Editing a minibinder against a DUF2237 family protein

The site on this DUF2237 family protein poses a problem of mixed chemistry. Greasy and aromatic side chains lie among arginines, glutamines and exposed loop backbone, so a binder has to cover nonpolar surface while accommodating polar neighbors. The binder here is a helical protein of 82 residues. All structures and binding outcomes are computer predictions, and none is measured.

The target, possibly one domain of a larger protein: MLPDPAPERDDIERNVLGGPLQPCGTDPVTGFYRDGHCASGPEDLGRHTVCAVVSTEFLAAQRELGNDLTTPRPEYGFPGLRPGDRWCVVAVRWLQAYQAGAASGVVLAATNARALEVVPLEALRQHAVDVPDDVSGLE

The starting design: LKEPIIRWYEEVADYVVRELGGDDLETYREFRETLRRAEELESLSLKEIREINEAAEDFMRDAYEAAGDDSYEEVFYRIFKF

Predicted starting complex, target first:
């Protein structure tokens, strides 16, 4: 309780909103590094940067694209996903689903700014679940 | 938004060639031809994206085999899966 969290953990990675990258989820534990964040270092060739809230439709589209997200793969630490789960998804795979009209919800605060190397910000904003779509202050 | 998708597959092809070679393989030529045809389409359906991915998979498997490198499955998963 006494020590404040050390700041080293947030020194380089930003979310698409310009703030510190927030956790995506721990149930299931997600992230390329399986640390609950959509962190993306040089070894993350797929750019697992989009914190998706998967849906039945998104999961079906991913299966059709050859990316089965429902079957557990323990050898890769992949637990299999159910609708409503959060997962740091390969950025191009999210974009492919978006192109097909099957995008998932996105947690923008947990989506790494590196996602913008592949996915336009407007596409992510369109499906954001964590930022009010009216920033004019409508209560 | 086919251009960022196509560009990403081109980056994958360049990565594999840089690491292993394989730009003289028939599967490489077929993969590049598949991408070229995709650029001529107005948009990409799920079926067309699946076809591109299958061509990429064929090339990658072929390149890893030719190089005698047995890490294909792991690398493919890190790039394309989950």
């Amino acid at each position: 309780m006494l020590p404040d969290p050390a700041p080293e953990r947030d020194d380089i990675e930003r979310n698409v909103l310009g703030g510190p990258l927030q956790p995506c989820g721990t149930d299931p534990v997600t992230g390329f590094y399986r640390d609950g964040h959509c962190a993306s270092g040089p070894e993350d060739l797929g750019r697992h940067t989009v914190c998706a809230v998967v849906s039945t439709e998104f999961l079906a589209a991913q299966r059709e694209l050859g990316n089965d997200l429902t079957t557990p793969r323990p050898e890769y630490g992949f637990p299999g996903l159910r609708p409503g789960d959060r997962w740091c998804v390969v950025a191009v795979r999210w974009l492919q689903a978006y192109q097909a009209g099957a995008a998932s919800g996105v947690v923008l605060a947990a989506t790494n700014a590196r996602a913008l190397e592949v996915v336009p910000l407007e596409a992510l904003r369109q499906h954001a679940v964590d930022v009010p779509d009216d920033v004019s202050g409508l209560e | 938004l086919k251009e960022p998708i196509i560009r990403w597959y081109e980056e994958v092809a360049d990565y594999v060639v840089r690491e292993l070679g394989g730009d003289d393989l028939e599967t490489y030529r077929e993969f590049r031809e598949t991408l070229r045809r995709a650029e001529e389409l107005e948009s990409l359906s799920l079926k067309e994206i699946r076809e591109i991915n299958e061509a990429a998979e064929d090339f990658m498997r072929d390149a890893y085999e030719a190089a005698g490198d047995d890490s294909y499955e792991e690398v493919f998963y890190r790039i394309f899966k989950f």

At the start, the binder's first helix lies against target Val92, Leu95 and Gln96 and reaches Leu45 and Arg47. Its third helix meets target Glu64 and Leu65. Its fourth helix and tail run along the target's loops, ending among Arg73, Tyr76, Phe78 and Trp87. Each design is made from the best design so far and compared with it, and edits always refer to the binder.

The first design changes proline 4 to phenylalanine, tyrosine 15 to glutamate and isoleucine 49 to valine. Predicted affinity decreases. Phe4 keeps target Leu95 and adds Pro120, while Glu15 and Val49 retain their predecessors' partners. Binder Arg78 loses its backbone hydrogen bond to target Gly46. A carboxylate may be poor company for target Leu45, but the three edits cannot be separated.

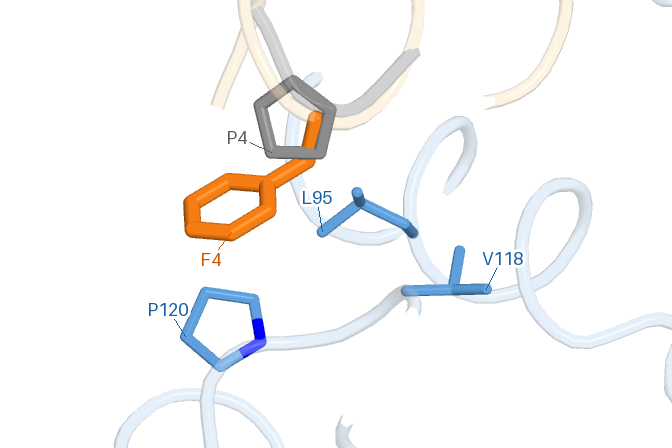
Proline 4 to phenylalanine, with the old side chain in gray, the new one in orange, and target Leu95, Val118 and Pro120 in blue. In every panel, a dashed line is a polar contact in that particular model; a bond that most other predictions lack is treated as absent in the text.

Glutamate 73 to leucine, in the fourth helix, is predicted to be tolerated. Either side chain only grazes target Tyr76, so the added hydrophobicity probably has little to cover. The starting design stays in place.

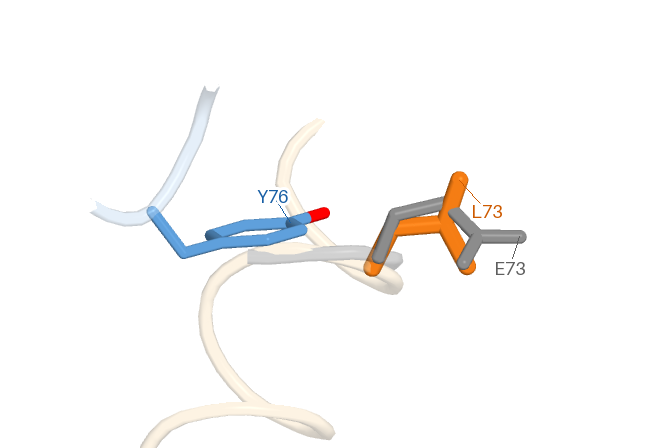
Glutamate 73 to leucine, beside target Tyr76.

The next design combines leucine 46 to phenylalanine, tyrosine 77 to arginine and phenylalanine 82 to proline, and the modelled interaction gets weaker. Phe46 keeps the leucine's partners. Arg77 stays on target Tyr76 but gives up Arg73. Pro82 touches target Leu69 and Phe78, without the old ring's reach to Arg73, Tyr76 and Trp87, and binder Phe80 loses its backbone hydrogen bond to target Arg93. A less well seated tail is a plausible cause, though no edit is isolated.

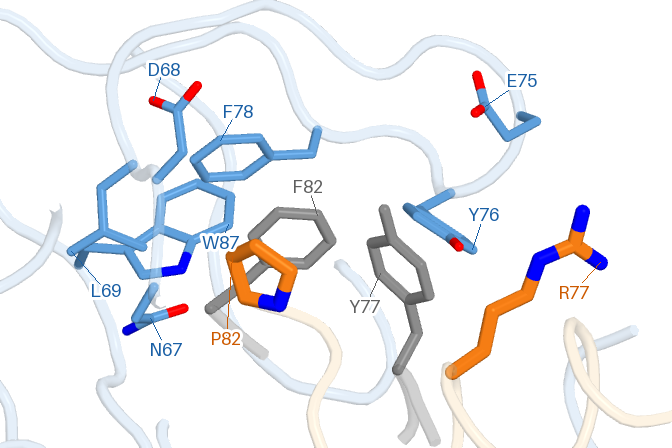
Phenylalanine 82 to proline and tyrosine 77 to arginine, with target Asn67, Leu69, Tyr76, Phe78 and Trp87.

With tyrosine 15 to phenylalanine, predicted affinity is essentially unchanged. Both rings rest on target Leu45, which suggests that the hydroxyl adds little. The edit is not carried forward.

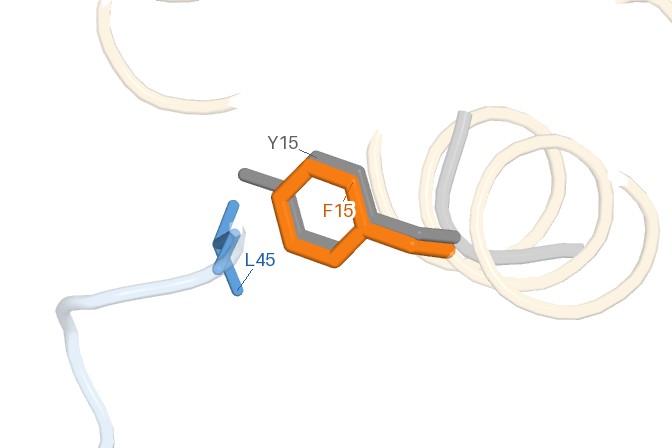
Tyrosine 15 to phenylalanine, next to target Leu45.

Changing tryptophan 8 to phenylalanine, arginine 50 to lysine and lysine 81 to glutamine is favored by the calculation. The smaller ring at 8 still covers target Val92. Where Arg50 bonded to the backbone of target Glu64, Lys50 forms a salt bridge with its side chain. Gln81 keeps the backbone hydrogen bond to target His48 but lets go of Gly66 and Asn67. The new ion pair may help, as may removing a positive charge near an arginine-rich surface, but the credit belongs to the set. This becomes the best design so far.

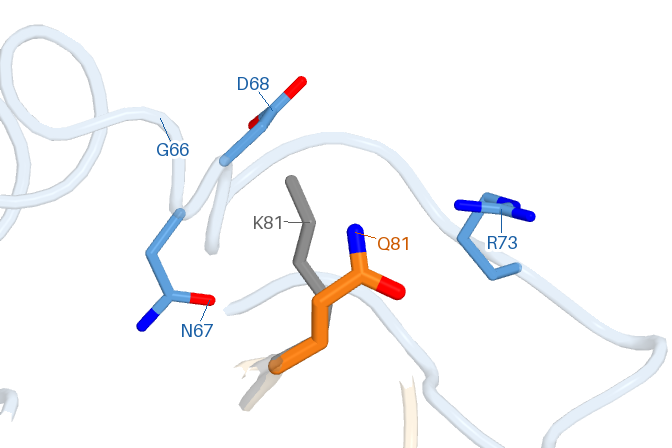
Lysine 81 to glutamine, with target Gly66, Asn67, Asp68 and Arg73.

On that background, phenylalanine 82 to isoleucine is predicted to be damaging. Isoleucine still meets target Phe78 and Trp87 but loses Leu69, Arg73 and Tyr76, and its backbone hydrogen bonding moves from Asn67 to Arg34 and His48. Since the edit stands alone, it suggests that hydrophobicity is not enough here: a broad, flat ring can span walls that a short, branched side chain cannot.

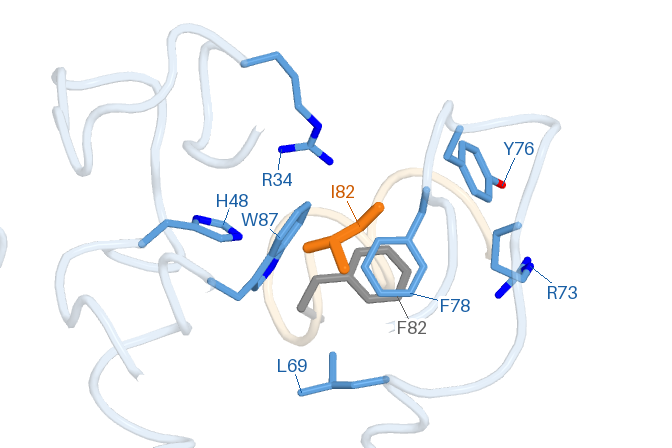
Phenylalanine 82 to isoleucine, among target Arg34, His48, Leu69, Arg73, Tyr76, Phe78 and Trp87.

Phenylalanine 76 to leucine leaves the modelled interaction about where it was. The ring only brushes target Arg93, and leucine has no steady partner, so the position seems peripheral. Binder Phe82 slips from target Leu69 and Trp87 while binder Asn53 gains a hydrogen bond to target Arg93, with no net benefit. Phenylalanine stays.

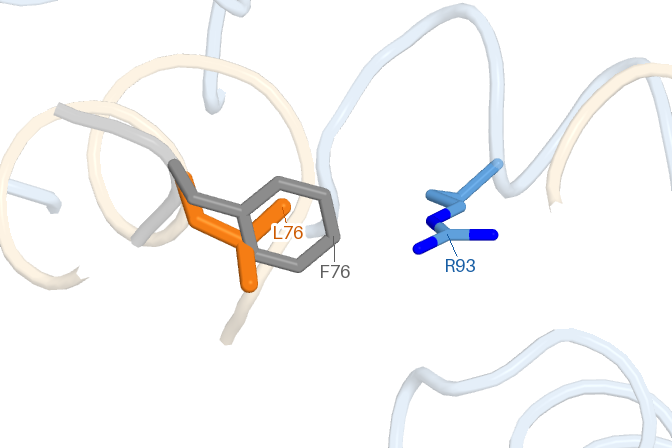
Phenylalanine 76 to leucine, near target Arg93.

For glutamate 73 to lysine, the predicted effect is negative. Lysine loses the faint touch on target Tyr76, but the contacts do not explain the result well. Leucine was tolerated here earlier, so the acid itself appears dispensable. One possibility is that a positive charge at this spot is unwelcome near the target's arginines.

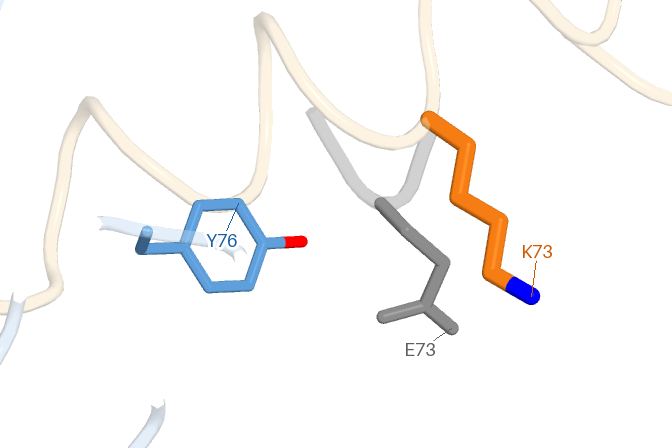
Glutamate 73 to lysine, near target Tyr76.

Valine 75 to alanine makes no appreciable difference to predicted affinity. Neither residue has a steady contact with the target. Elsewhere, binder Glu11 settles on target Leu45, and the backbone of binder Phe82 switches from target Asn67 to Arg34. Valine is retained.

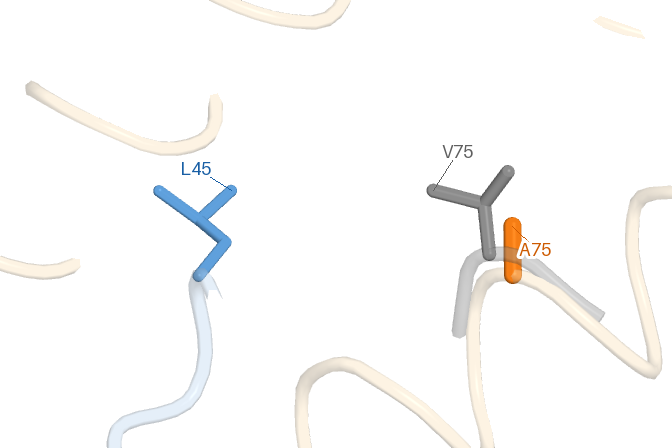
Valine 75 to alanine, shown with target Leu45.

When tyrosine 9 to phenylalanine is paired with leucine 46 to valine, predicted affinity increases. Phe9 gives up the tyrosine's hydrogen bond to target Gln96 and only skims that residue and Val92. Val46 leaves target Glu64 and Leu65 for Ala100. Meanwhile binder Ile49 gains target Gln99, and binder Asn53 takes up hydrogen bonding to Gln96. The smaller side chains may let the third helix settle more closely against the target helix, though neither edit is tested alone. Both enter the best design so far.

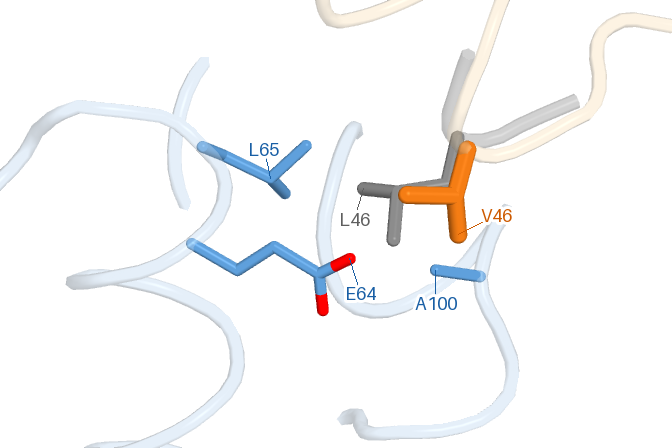
Leucine 46 to valine, with target Glu64, Leu65 and Ala100.

Phenylalanine 8 to leucine, arginine 78 to leucine and phenylalanine 82 to lysine are together strongly disfavored by the calculation. Leu8 still touches target Val92. Leu78 hardly reaches target Phe32 and loses the backbone hydrogen bond to Gly46. Lys82 makes new hydrogen bonds to target Asp68 and Trp87 but abandons Arg73 and Tyr76. Those bonds apparently cannot make up for the packing lost around the binder's tail.

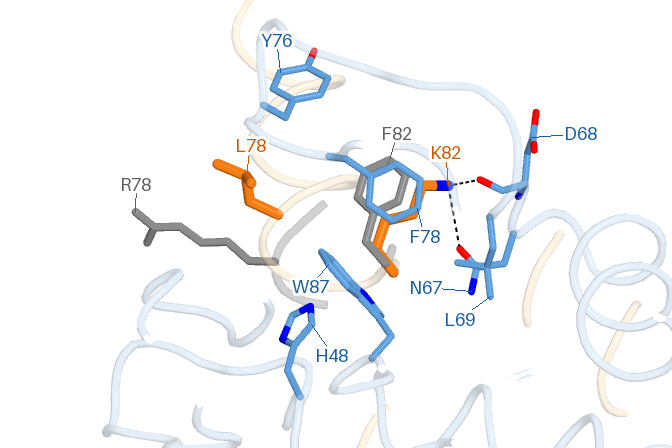
Phenylalanine 82 to lysine and arginine 78 to leucine, with target His48, Asn67, Asp68, Leu69, Tyr76, Phe78 and Trp87.

A related design has phenylalanine 8 to leucine, arginine 78 to alanine and phenylalanine 82 to tyrosine. The modelled interaction gets much weaker. Leu8 again keeps target Val92, while Ala78 loses the Gly46 bond and most of its contact with target Phe32. Tyr82 holds target Arg73 and Phe78 but not Leu69 or Tyr76. Keeping a ring at 82 does not rescue this combination. Arginine's long side chain may be needed to reach Phe32, although Leu8 is also common to both designs.

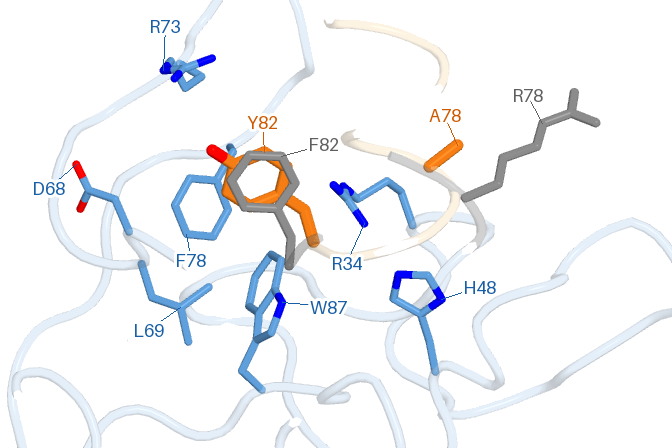
Phenylalanine 82 to tyrosine and arginine 78 to alanine, with target Arg34, His48, Leu69, Arg73, Phe78 and Trp87.

Glutamate 73 to valine with phenylalanine 82 to glutamine brings a large decrease in predicted affinity. Val73 grazes target Tyr76 as glutamate did. Gln82 gains hydrogen bonds to target Arg34 and the backbone of Val90, yet loses Arg73 and Tyr76. Given the earlier tolerance of leucine at 73, the missing ring is the likelier cause.

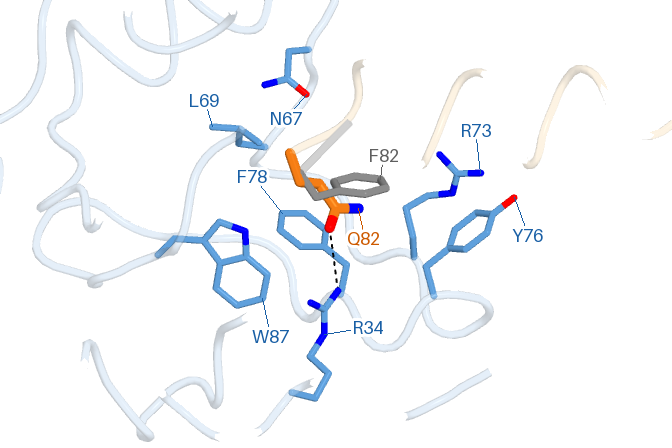
Phenylalanine 82 to glutamine, with target Arg34, Asn67, Leu69, Arg73, Tyr76, Phe78 and Trp87.

The pair asparagine 53 to glutamate and tyrosine 77 to phenylalanine is predicted to be very damaging. Phe77 keeps target Tyr76 and adds Arg73. Glu53 forms a salt bridge with target Arg93, but the asparagine's hydrogen bonds to Gln96 and the Leu65 backbone disappear. Binder Val46 and Ile49 also lose target Ala100 and Gln99, respectively. An amide can donate a hydrogen bond where a carboxylate cannot, so the edit at 53 may be unseating the third helix.

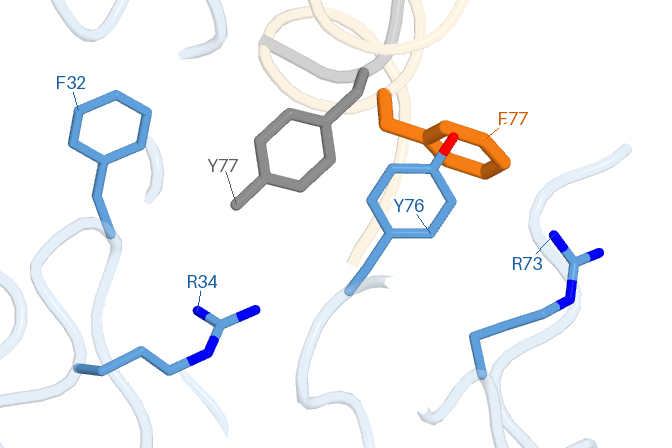
Tyrosine 77 to phenylalanine, with target Phe32, Arg34, Arg73 and Tyr76.

With proline 4 to leucine, tyrosine 15 to phenylalanine and phenylalanine 80 to leucine, the predicted effect is strongly negative. Leu4 moves from light contact with target Leu95 and Val118 to Pro120. Phe15 stays on target Leu45, and Leu80 keeps the backbone hydrogen bond to target Arg93. These contacts do not explain so large a drop. The edit at 15 was neutral earlier, which points tentatively to 4 or 80.

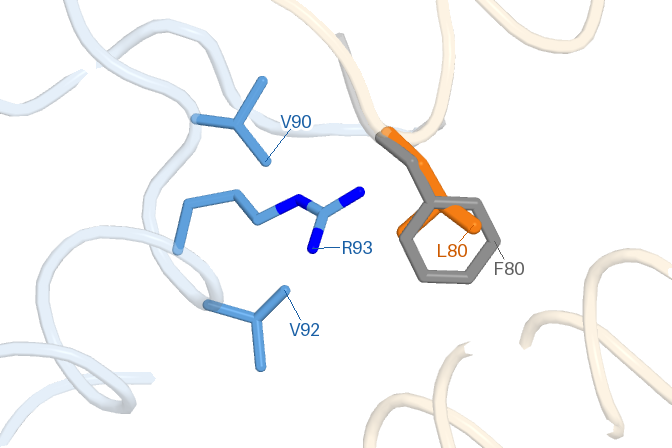
Phenylalanine 80 to leucine, with target Val90, Val92 and Arg93.

Tyrosine 77 to arginine, this time alone, is predicted to be advantageous. Arginine keeps the packing on target Tyr76, although it brings a like charge close to Arg34. In the first helix, binder Ile5 gains target Val92 and binder Phe8 gains target Gly46. A guanidinium group can lie favorably against an aromatic ring, but the gain could also come from these distant shifts. The earlier design containing this edit also altered 46 and 82, which may have masked a benefit. Arg77 joins the best design so far.

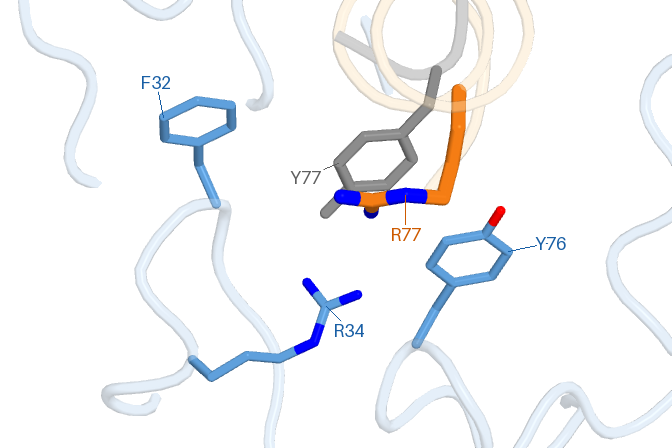
Tyrosine 77 to arginine, with target Phe32, Arg34 and Tyr76.

Predicted affinity decreases sharply for proline 4 to glycine, phenylalanine 8 to tyrosine and phenylalanine 80 to leucine. Gly4 loses most of the proline's contact with target Leu95. Tyr8 keeps its packing and adds a hydrogen bond to the backbone of target Leu45, and Leu80 again preserves the bond to target Arg93. Glycine may loosen the start of the helix, and the ring at 80 may support the binder's own fold. Both designs with Leu80 also replace Pro4, so these explanations remain entangled.

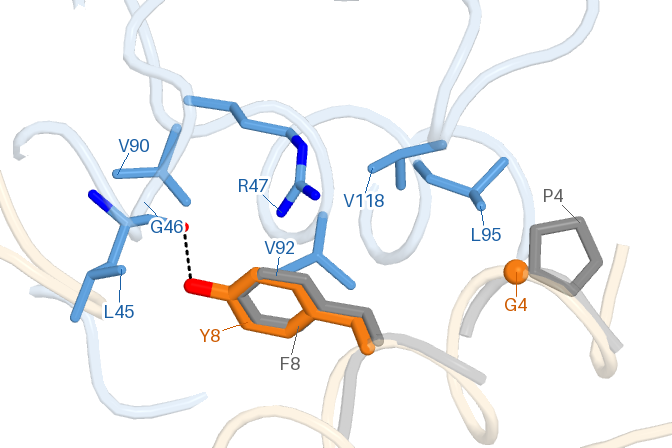
Phenylalanine 8 to tyrosine and proline 4 to glycine, with target Leu45, Gly46, Val92, Leu95 and Val118.

The calculation disfavors isoleucine 5 to phenylalanine combined with tyrosine 15 to phenylalanine and arginine 78 to methionine. All three keep their target partners: Val92, Leu95 and Gln96 for Phe5, Leu45 for Phe15, and Phe32 for Met78. Binder Pro4, however, shifts from target Leu95 to Val118. A bulkier residue at 5 may nudge the helix, or methionine may be an incomplete substitute for arginine; the contacts do not settle it.

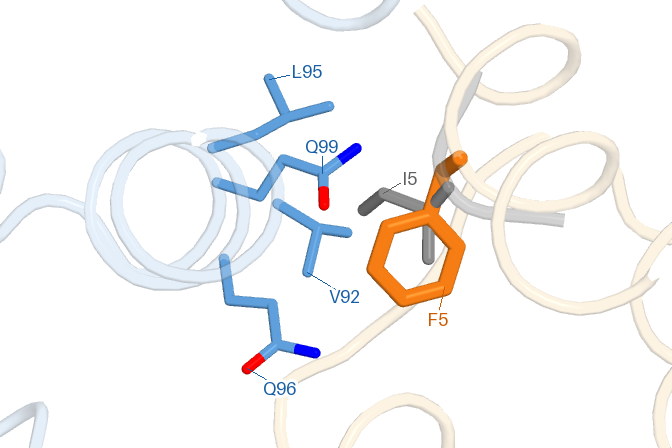
Isoleucine 5 to phenylalanine, against target Val92, Leu95, Gln96 and Gln99.

Valine 12 to leucine, isoleucine 49 to leucine and arginine 77 to methionine make the modelled interaction far weaker. Position 12 has no steady target contact either way, so any effect there is probably indirect. Leu49 keeps target Gln96 and Gln99 but loses Leu65. Met77 stays on target Tyr76 and removes the like charge near Arg34, while binder Phe8 loses target Gly46. Isoleucine's shape and arginine's head group may both matter, but their shares are unknown.

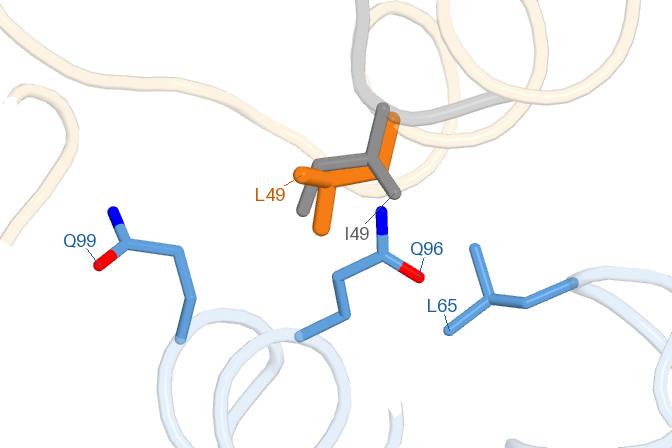
Isoleucine 49 to leucine, with target Leu65, Gln96 and Gln99.

The best design overall is the one produced by tyrosine 77 to arginine alone. It carries Phe8, Phe9, Val46, Lys50, Arg77 and Gln81. Its predicted binding is far stronger than that of the start, and its interface is modelled with confidence.

The final design: LKEPIIRFFEEVADYVVRELGGDDLETYREFRETLRRAEELESLSVKEIKEINEAAEDFMRDAYEAAGDDSYEEVFRRIFQF

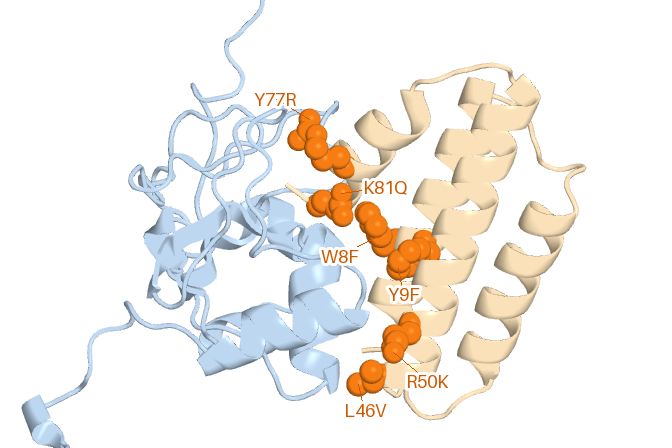
The whole final complex, with the target in pale blue, the binder in pale orange and the side chains that differ from the start as orange spheres.

Against this target, the predictions favor phenylalanine at binder position 82, spanning target Arg73, Tyr76, Phe78 and Trp87. Every design that replaces it is predicted to bind more weakly, even when it gains hydrogen bonds. Nearby, they favor binder Arg77 on target Tyr76 and, on evidence from combined edits, binder Arg78 on target Phe32. Binder Phe80 and Gln81 hold target Arg93 and His48 through backbone hydrogen bonds.

Along the target helix, the favored arrangement uses nonpolar side chains of moderate size: binder Pro4, Ile5 and Phe8 over target Val92 and Leu95, binder Val46 on target Ala100, and binder Ile49 between target Leu65 and Gln96. A neutral amide at binder 53 bridges the Leu65 backbone and Gln96. Target Leu45 is covered by binder Ile79 and a ring at 15, either tyrosine or phenylalanine, while binder Glu11 pairs with target Arg47.

The predictions argue directly against isoleucine at binder 82 and lysine at 73. With less certainty, since these edits come in groups, they also argue against polar residues at 82, a shortened side chain at 78, an acid at 53, leucine at 49, and replacing Pro4 and Phe80 together. Binder positions 75 and 76 accept the smaller nonpolar residues tried, but offer no predicted gain.